The surface that this nanobody covers on its target, a cyclic nucleotide-binding domain-containing protein from Actinomycetota, is built mainly from β-strands and neighbouring loops. It offers exposed backbone, hydrophobic patches and several charged side chains. All structures and outcomes described here are computed from models of the interface, not measured.

Target sequence: MADRRTSALGKVPLFAGLSQRQLKRLTQGTLDYEFPQGKRLVEQGQRGDTLFVLLEGSARVVRGGRTVARIGPGEYFGEVAVLDRRPRSASVVADTPVRCLVLHRDDVKKMISEEPATALAMLANLASRLRGD

Starting nanobody: QVQLVESGGGLVQAGGSLRLSCAASGFTFSFYTMGWYRQAPGKEREFVAAIGHTGSSAYYADSVKGRFTISRDNAKNTVYLQMNSLKPEDTAVYYCAVSNAGYIPLTDEYAYWGQGTQVTVSS

Residues are numbered sequentially along each chain, not by an antibody scheme. Each round alters the parent sequence, the best nanobody so far, and is judged against it.

Round 1 makes the substitution Ser57Glu in CDR2, where serine hydrogen-bonds to target Glu75. The variant shows a large loss of predicted affinity. It cannot be placed reliably on the target, but repulsion between the two glutamates is a plausible contributor.

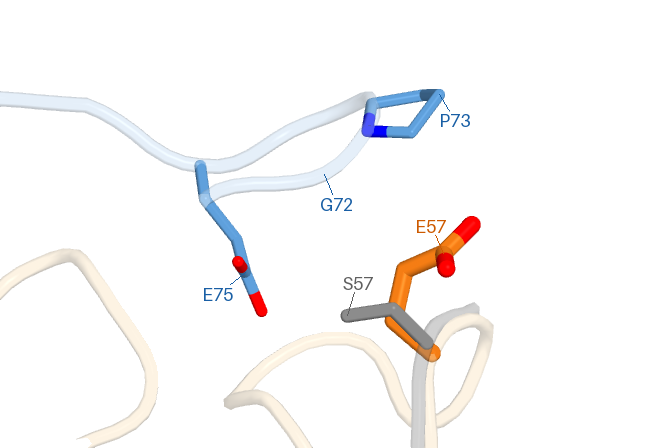
Ser57Glu beside target Gly72, Pro73 and Glu75, with the old side chain gray, the new one orange and target residues blue. These views use one predicted model apiece and draw its polar contacts as dashes; some don't hold up in repeat predictions, and the text doesn't count them.

Round 2 combines Gly52His and Ile104Met. Gly52 grazes target Glu75, while Ile104, in CDR3, rests against that glutamate and pairs its backbone with that of target Arg70. The modelled interface is far worse than that of the parent sequence. No dependable binding mode emerges; crowding near Glu75 is possible, but neither substitution can be blamed individually.

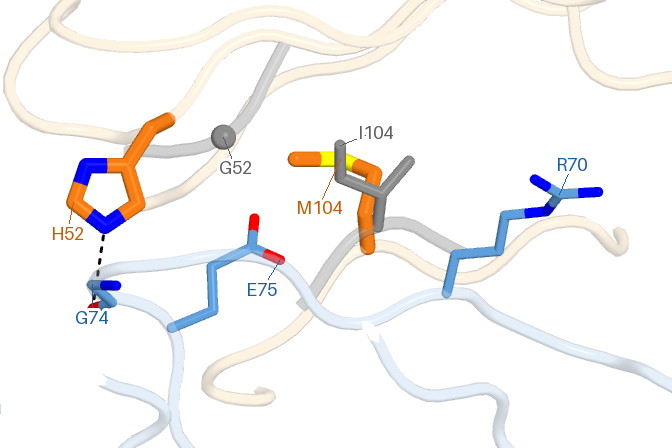
Gly52His and Ile104Met near target Arg70, Gly74 and Glu75.

Round 3 pairs Tyr59Gly with Tyr103Phe. Tyr59 lies against target Arg70, and Tyr103 covers target Val61, Ala69, Ile71 and Phe77. The variant is dropped, as it is predicted to bind much more weakly. Its position is uncertain, and the cost could come from losing the ring at 59, the hydroxyl at 103, or both.

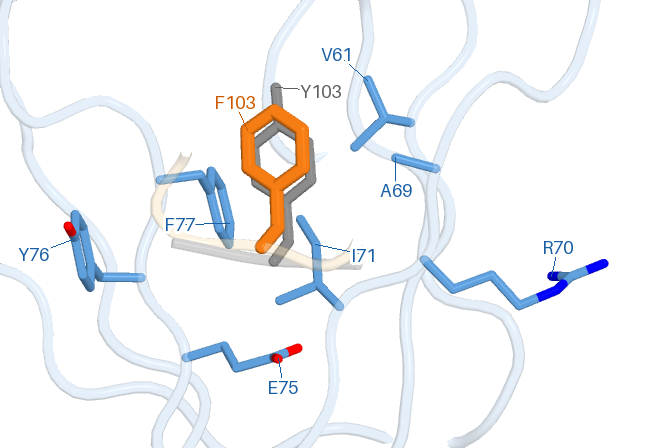
Tyr103Phe among target Val61, Ala69, Ile71 and Phe77.

Round 4 tests Leu106Ile in CDR3. The leucine contacts target Val68, Ala69 and Arg70 and shares a backbone hydrogen bond with Val68. The substitution improves predicted binding and enters the parent sequence. Isoleucine keeps the bond and trades contact with Arg70 for Thr67, while binder Tyr59 gains a hydrogen bond to Arg70. β-Branched residues favor extended backbones, which may suit pairing with this strand.

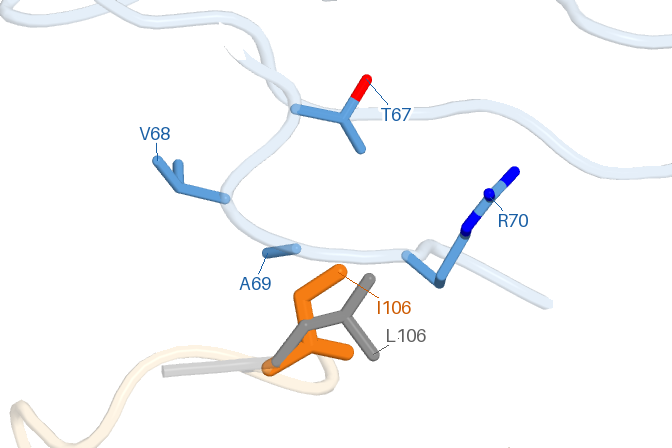
Leu106Ile along target Thr67, Val68, Ala69 and Arg70.

Round 5 introduces Gly102Thr, at a glycine whose backbone bonds to that of target Tyr76. In predicted binding, the variant falls far short of the parent sequence. The model finds no convincing arrangement, perhaps because so close a backbone approach leaves no room for a branched side chain.

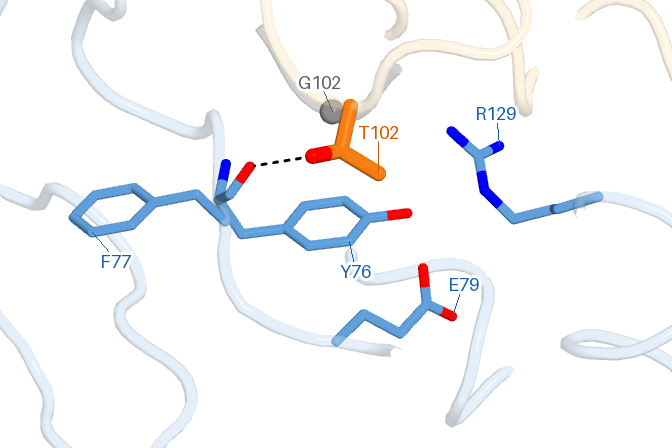
Gly102Thr near target Tyr76, Phe77, Glu79 and Arg129.

Round 6 makes Tyr32Lys in CDR1, where tyrosine only brushes target Arg129. The resulting interface is predicted to bind better, and the lysine is retained. It makes no persistent target contact. Elsewhere, binder His53 gains contact with target Glu75, binder Ser57 loses its bond to that residue, and binder Ile106 leaves target Ala69. These shifts do not clearly explain the gain, although longer-range attraction between the lysine and target Asp133 may help.

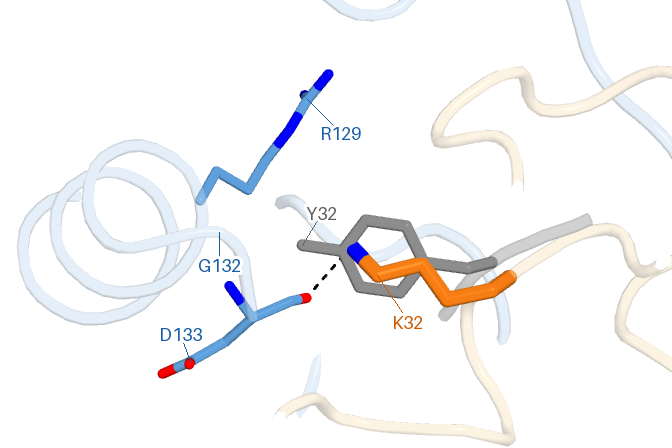
Tyr32Lys near target Arg129, Gly132 and Asp133.

Round 7 tries the reversion Ile106Leu, with isoleucine now lying against target Thr67 and Val68. Predicted affinity falls, so isoleucine stays. Leucine keeps the backbone bond and recovers Ala69 and Arg70 at the expense of Thr67. The same preference in two backgrounds suggests that side-chain shape matters more here than breadth of contact.

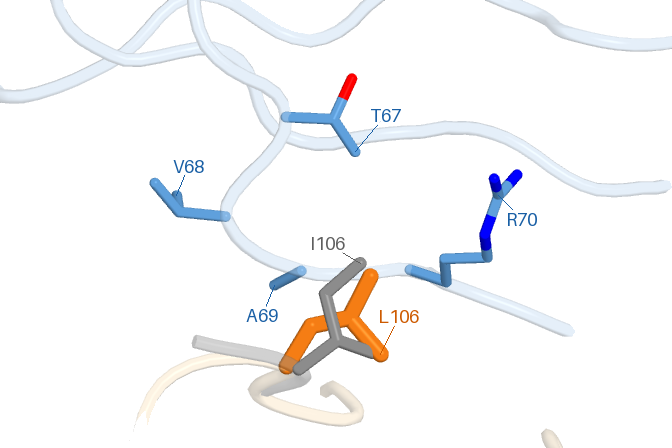
Ile106Leu along target Thr67, Val68, Ala69 and Arg70.

Round 8 tests Ser57Leu. In the current parent sequence, the serine hydrogen-bonds to the backbone of target Pro73. The computed interface is much poorer, and the nanobody has no well-defined placement. Leucine presumably gives up the polar contact without fitting well enough to compensate.

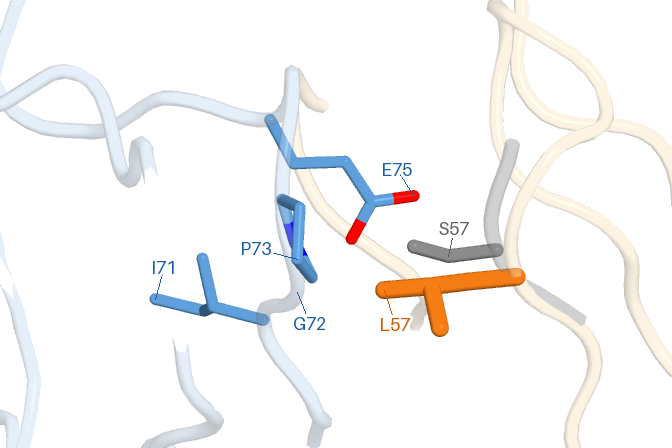
Ser57Leu beside target Ile71, Gly72, Pro73 and Glu75.

Round 9 combines Ser57Lys and Tyr103His, changing both the serine bonded to target Pro73 and the ring over target Ile71 and Phe77. This variant is set aside, with far weaker binding expected. No trustworthy complex is obtained. A smaller, more polar ring may suit the hydrophobic patch poorly, but its effect cannot be separated from that of the lysine.

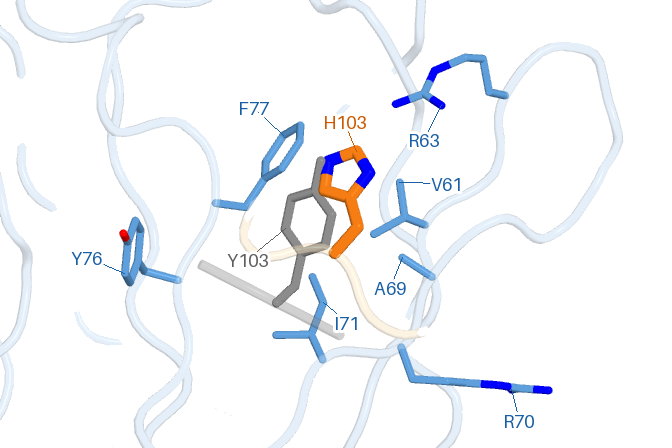
Tyr103His, laid onto the pose of the parent sequence, near target Val61, Ala69, Ile71 and Phe77.

Round 10 makes Thr54Ser, removing a methyl group from a CDR2 residue that leans on target Lys11. The substitution weakens predicted binding. Serine only skims target Pro73. Binder Phe31 picks up Lys11 and binder His53 trades target Glu75 for a bond to the Gly74 backbone, while binder Tyr59 loses its bond to target Arg70. The methyl group probably helps to seat the loop.

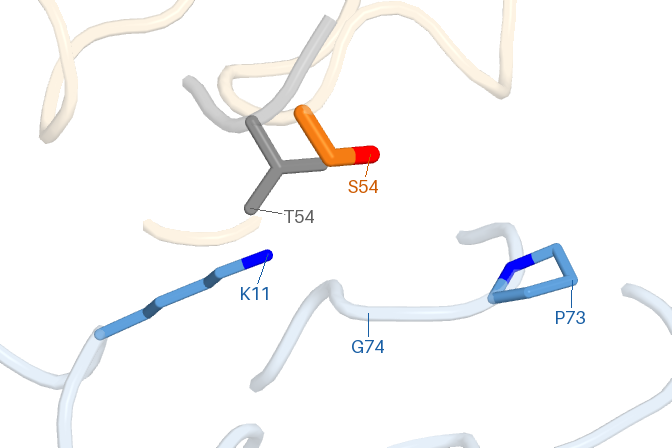
Thr54Ser near target Lys11, Pro73 and Gly74.

Round 11 tests His53Gln. The histidine bonds to the backbone of target Lys11 and lies against target Glu75 and Tyr76. In the model, the variant greatly underperforms the parent sequence. Its contacts cannot be assigned, but since glutamine can also form hydrogen bonds, the flat ring may be what is missed.

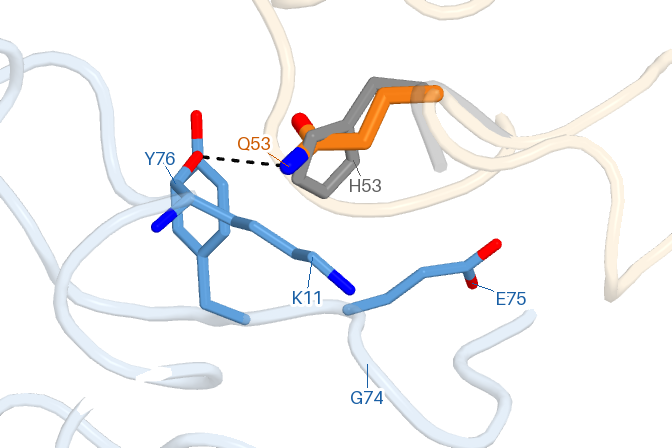
His53Gln among target Lys11, Gly74, Glu75 and Tyr76.

Round 12 makes Ser57Tyr, again replacing the serine bonded to target Pro73. This interface is predicted to bind better, and the tyrosine is carried forward. It spreads across target Ile71, Gly72, Pro73 and Glu75, while binder His53 and Ile104 lose their contacts with Glu75. A planar ring can probably lie over this glycine and proline surface in a way that leucine and glutamate cannot.

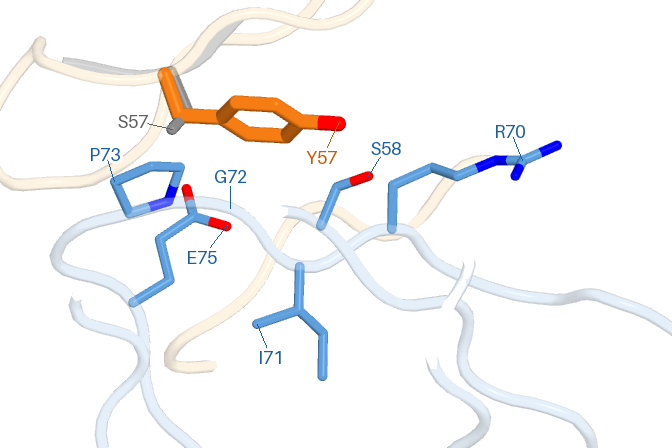
Ser57Tyr beside target Ile71, Gly72, Pro73 and Glu75.

Round 13 introduces Ile104Thr, at the residue whose backbone pairs with target Arg70. The result is a large loss of predicted affinity. Threonine keeps the pairing and even adds a hydrogen bond to target Glu75, so the contacts alone do not account for it. The new bond may fail to repay the cost of stripping water from polar groups and losing hydrophobic bulk.

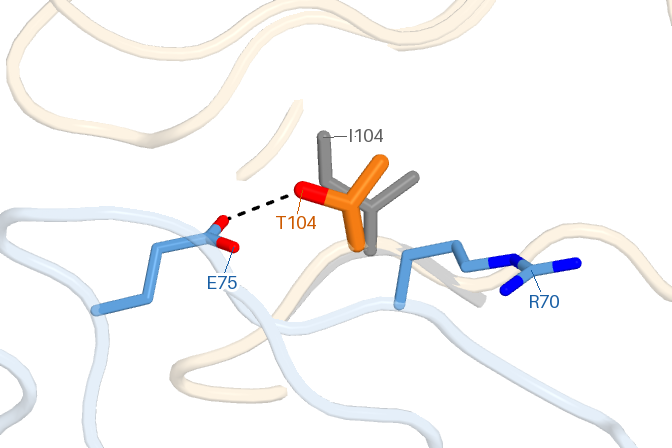
Ile104Thr near target Arg70 and Glu75.

Round 14 tests Gly26Ala, at a CDR1 glycine in marginal contact with target Gly132. The modelled interface is about equal to that of the parent sequence, which stays unchanged. Alanine makes no lasting target contact, suggesting that a methyl group matters little at this peripheral site.

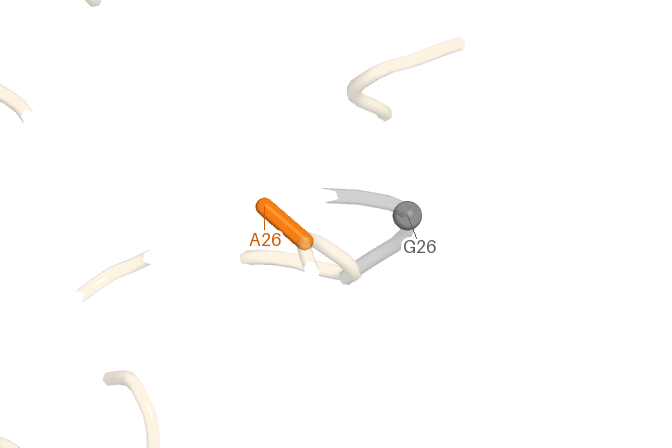
Gly26Ala, with no target residue close enough to be drawn.

Round 15 combines Phe27Met and Asn100Tyr. Phe27 now only grazes target Gly132 and Asp133, and Asn100 lightly touches target Tyr76. The variant is predicted to bind better, and both substitutions are kept. Met27 remains marginal, whereas Tyr100 rests on Gly132 and hydrogen-bonds to its backbone, and binder Lys32 gains a bond to the Asp133 backbone. A firmer hold on the target's C-terminus is the likely reason, though neither substitution is tested alone.

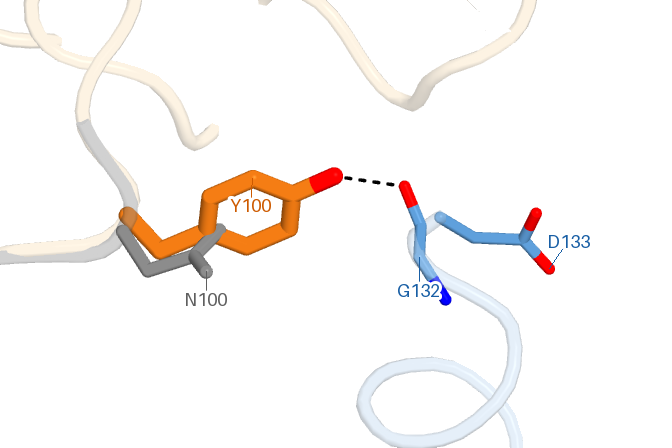
Asn100Tyr beside target Gly132 and Asp133.

Round 16 applies Ile104Thr to the new parent sequence, where isoleucine still pairs with the backbone of target Arg70. The substitution greatly weakens predicted binding. Threonine again bonds to target Glu75, but binder Tyr57 loses contact with that residue and binder Ile106 with target Thr67, although binder Tyr103 regains target Val61. The repeated result suggests a need for a nonpolar side chain at 104.

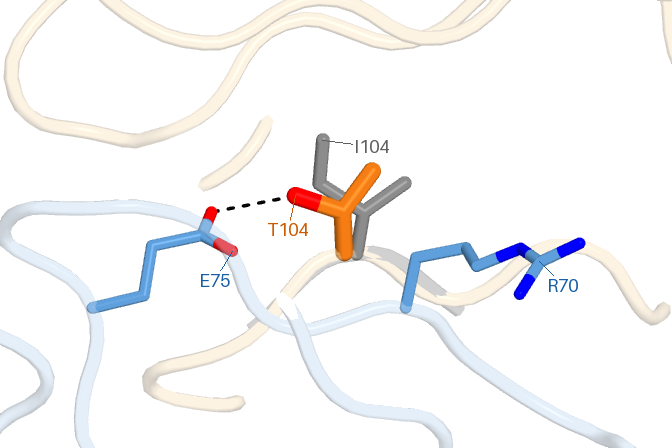
Ile104Thr with target Arg70 and Glu75.

Round 17 makes Pro105Ala, at a proline that scarcely meets target Val68 and Ala69. Predicted binding falls far below that of the parent sequence, and the bound arrangement is unresolved. Proline may act indirectly, holding CDR3 in shape so that its neighbours can pair with the target strand.

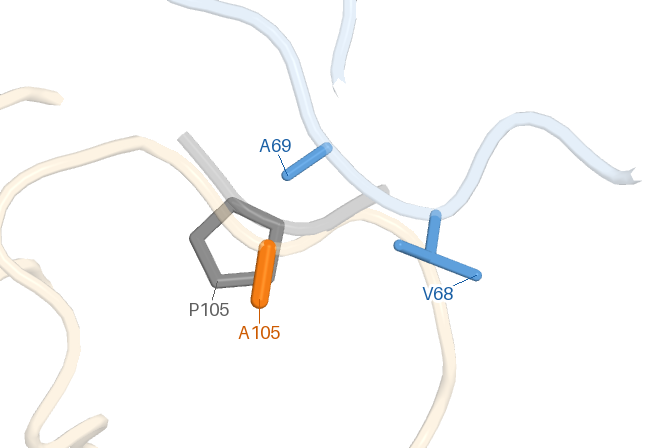
Pro105Ala near target Val68 and Ala69.

The best design is therefore that of round 15, carrying Phe27Met, Tyr32Lys, Ser57Tyr, Asn100Tyr and Leu106Ile. Its interface is modelled with confidence, and its predicted binding is far better than that of the starting nanobody.

Final sequence: QVQLVESGGGLVQAGGSLRLSCAASGMTFSFKTMGWYRQAPGKEREFVAAIGHTGSYAYYADSVKGRFTISRDNAKNTVYLQMNSLKPEDTAVYYCAVSYAGYIPITDEYAYWGQGTQVTVSS

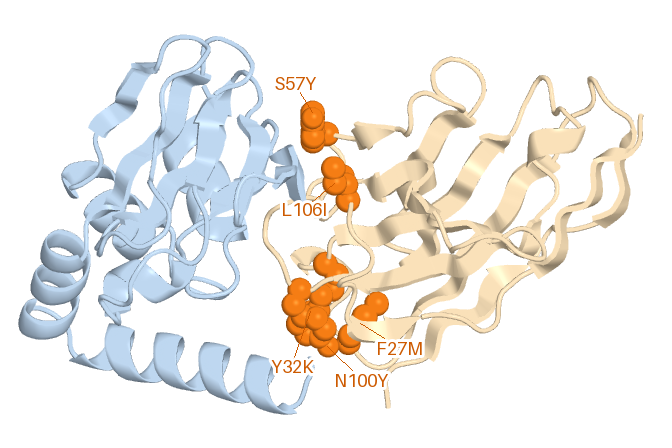
The whole final complex, with the target pale blue, the binder pale orange and the side chains that differ from the start shown as orange spheres.

Against this target, the predictions favor a CDR3 whose backbone pairs with target Tyr76, Arg70 and Val68, using glycine at binder position 102, isoleucine at 104 and 106, and proline between the isoleucines. Binder Tyr103 covers the hydrophobic patch, Tyr59 engages target Arg70, and Glu109 forms a salt bridge with target Arg63, although none of the three is varied alone. In CDR2, the models prefer histidine at 53, threonine at 54 and tyrosine at 57. Near the target's C-terminus they favor binder Lys32, along with Tyr100 as tested beside Met27. They disfavor glutamate or leucine at 57, threonine at 102 or 104, and alanine at 105, and they caution that an added hydrogen bond need not make up for a lost hydrophobic side chain.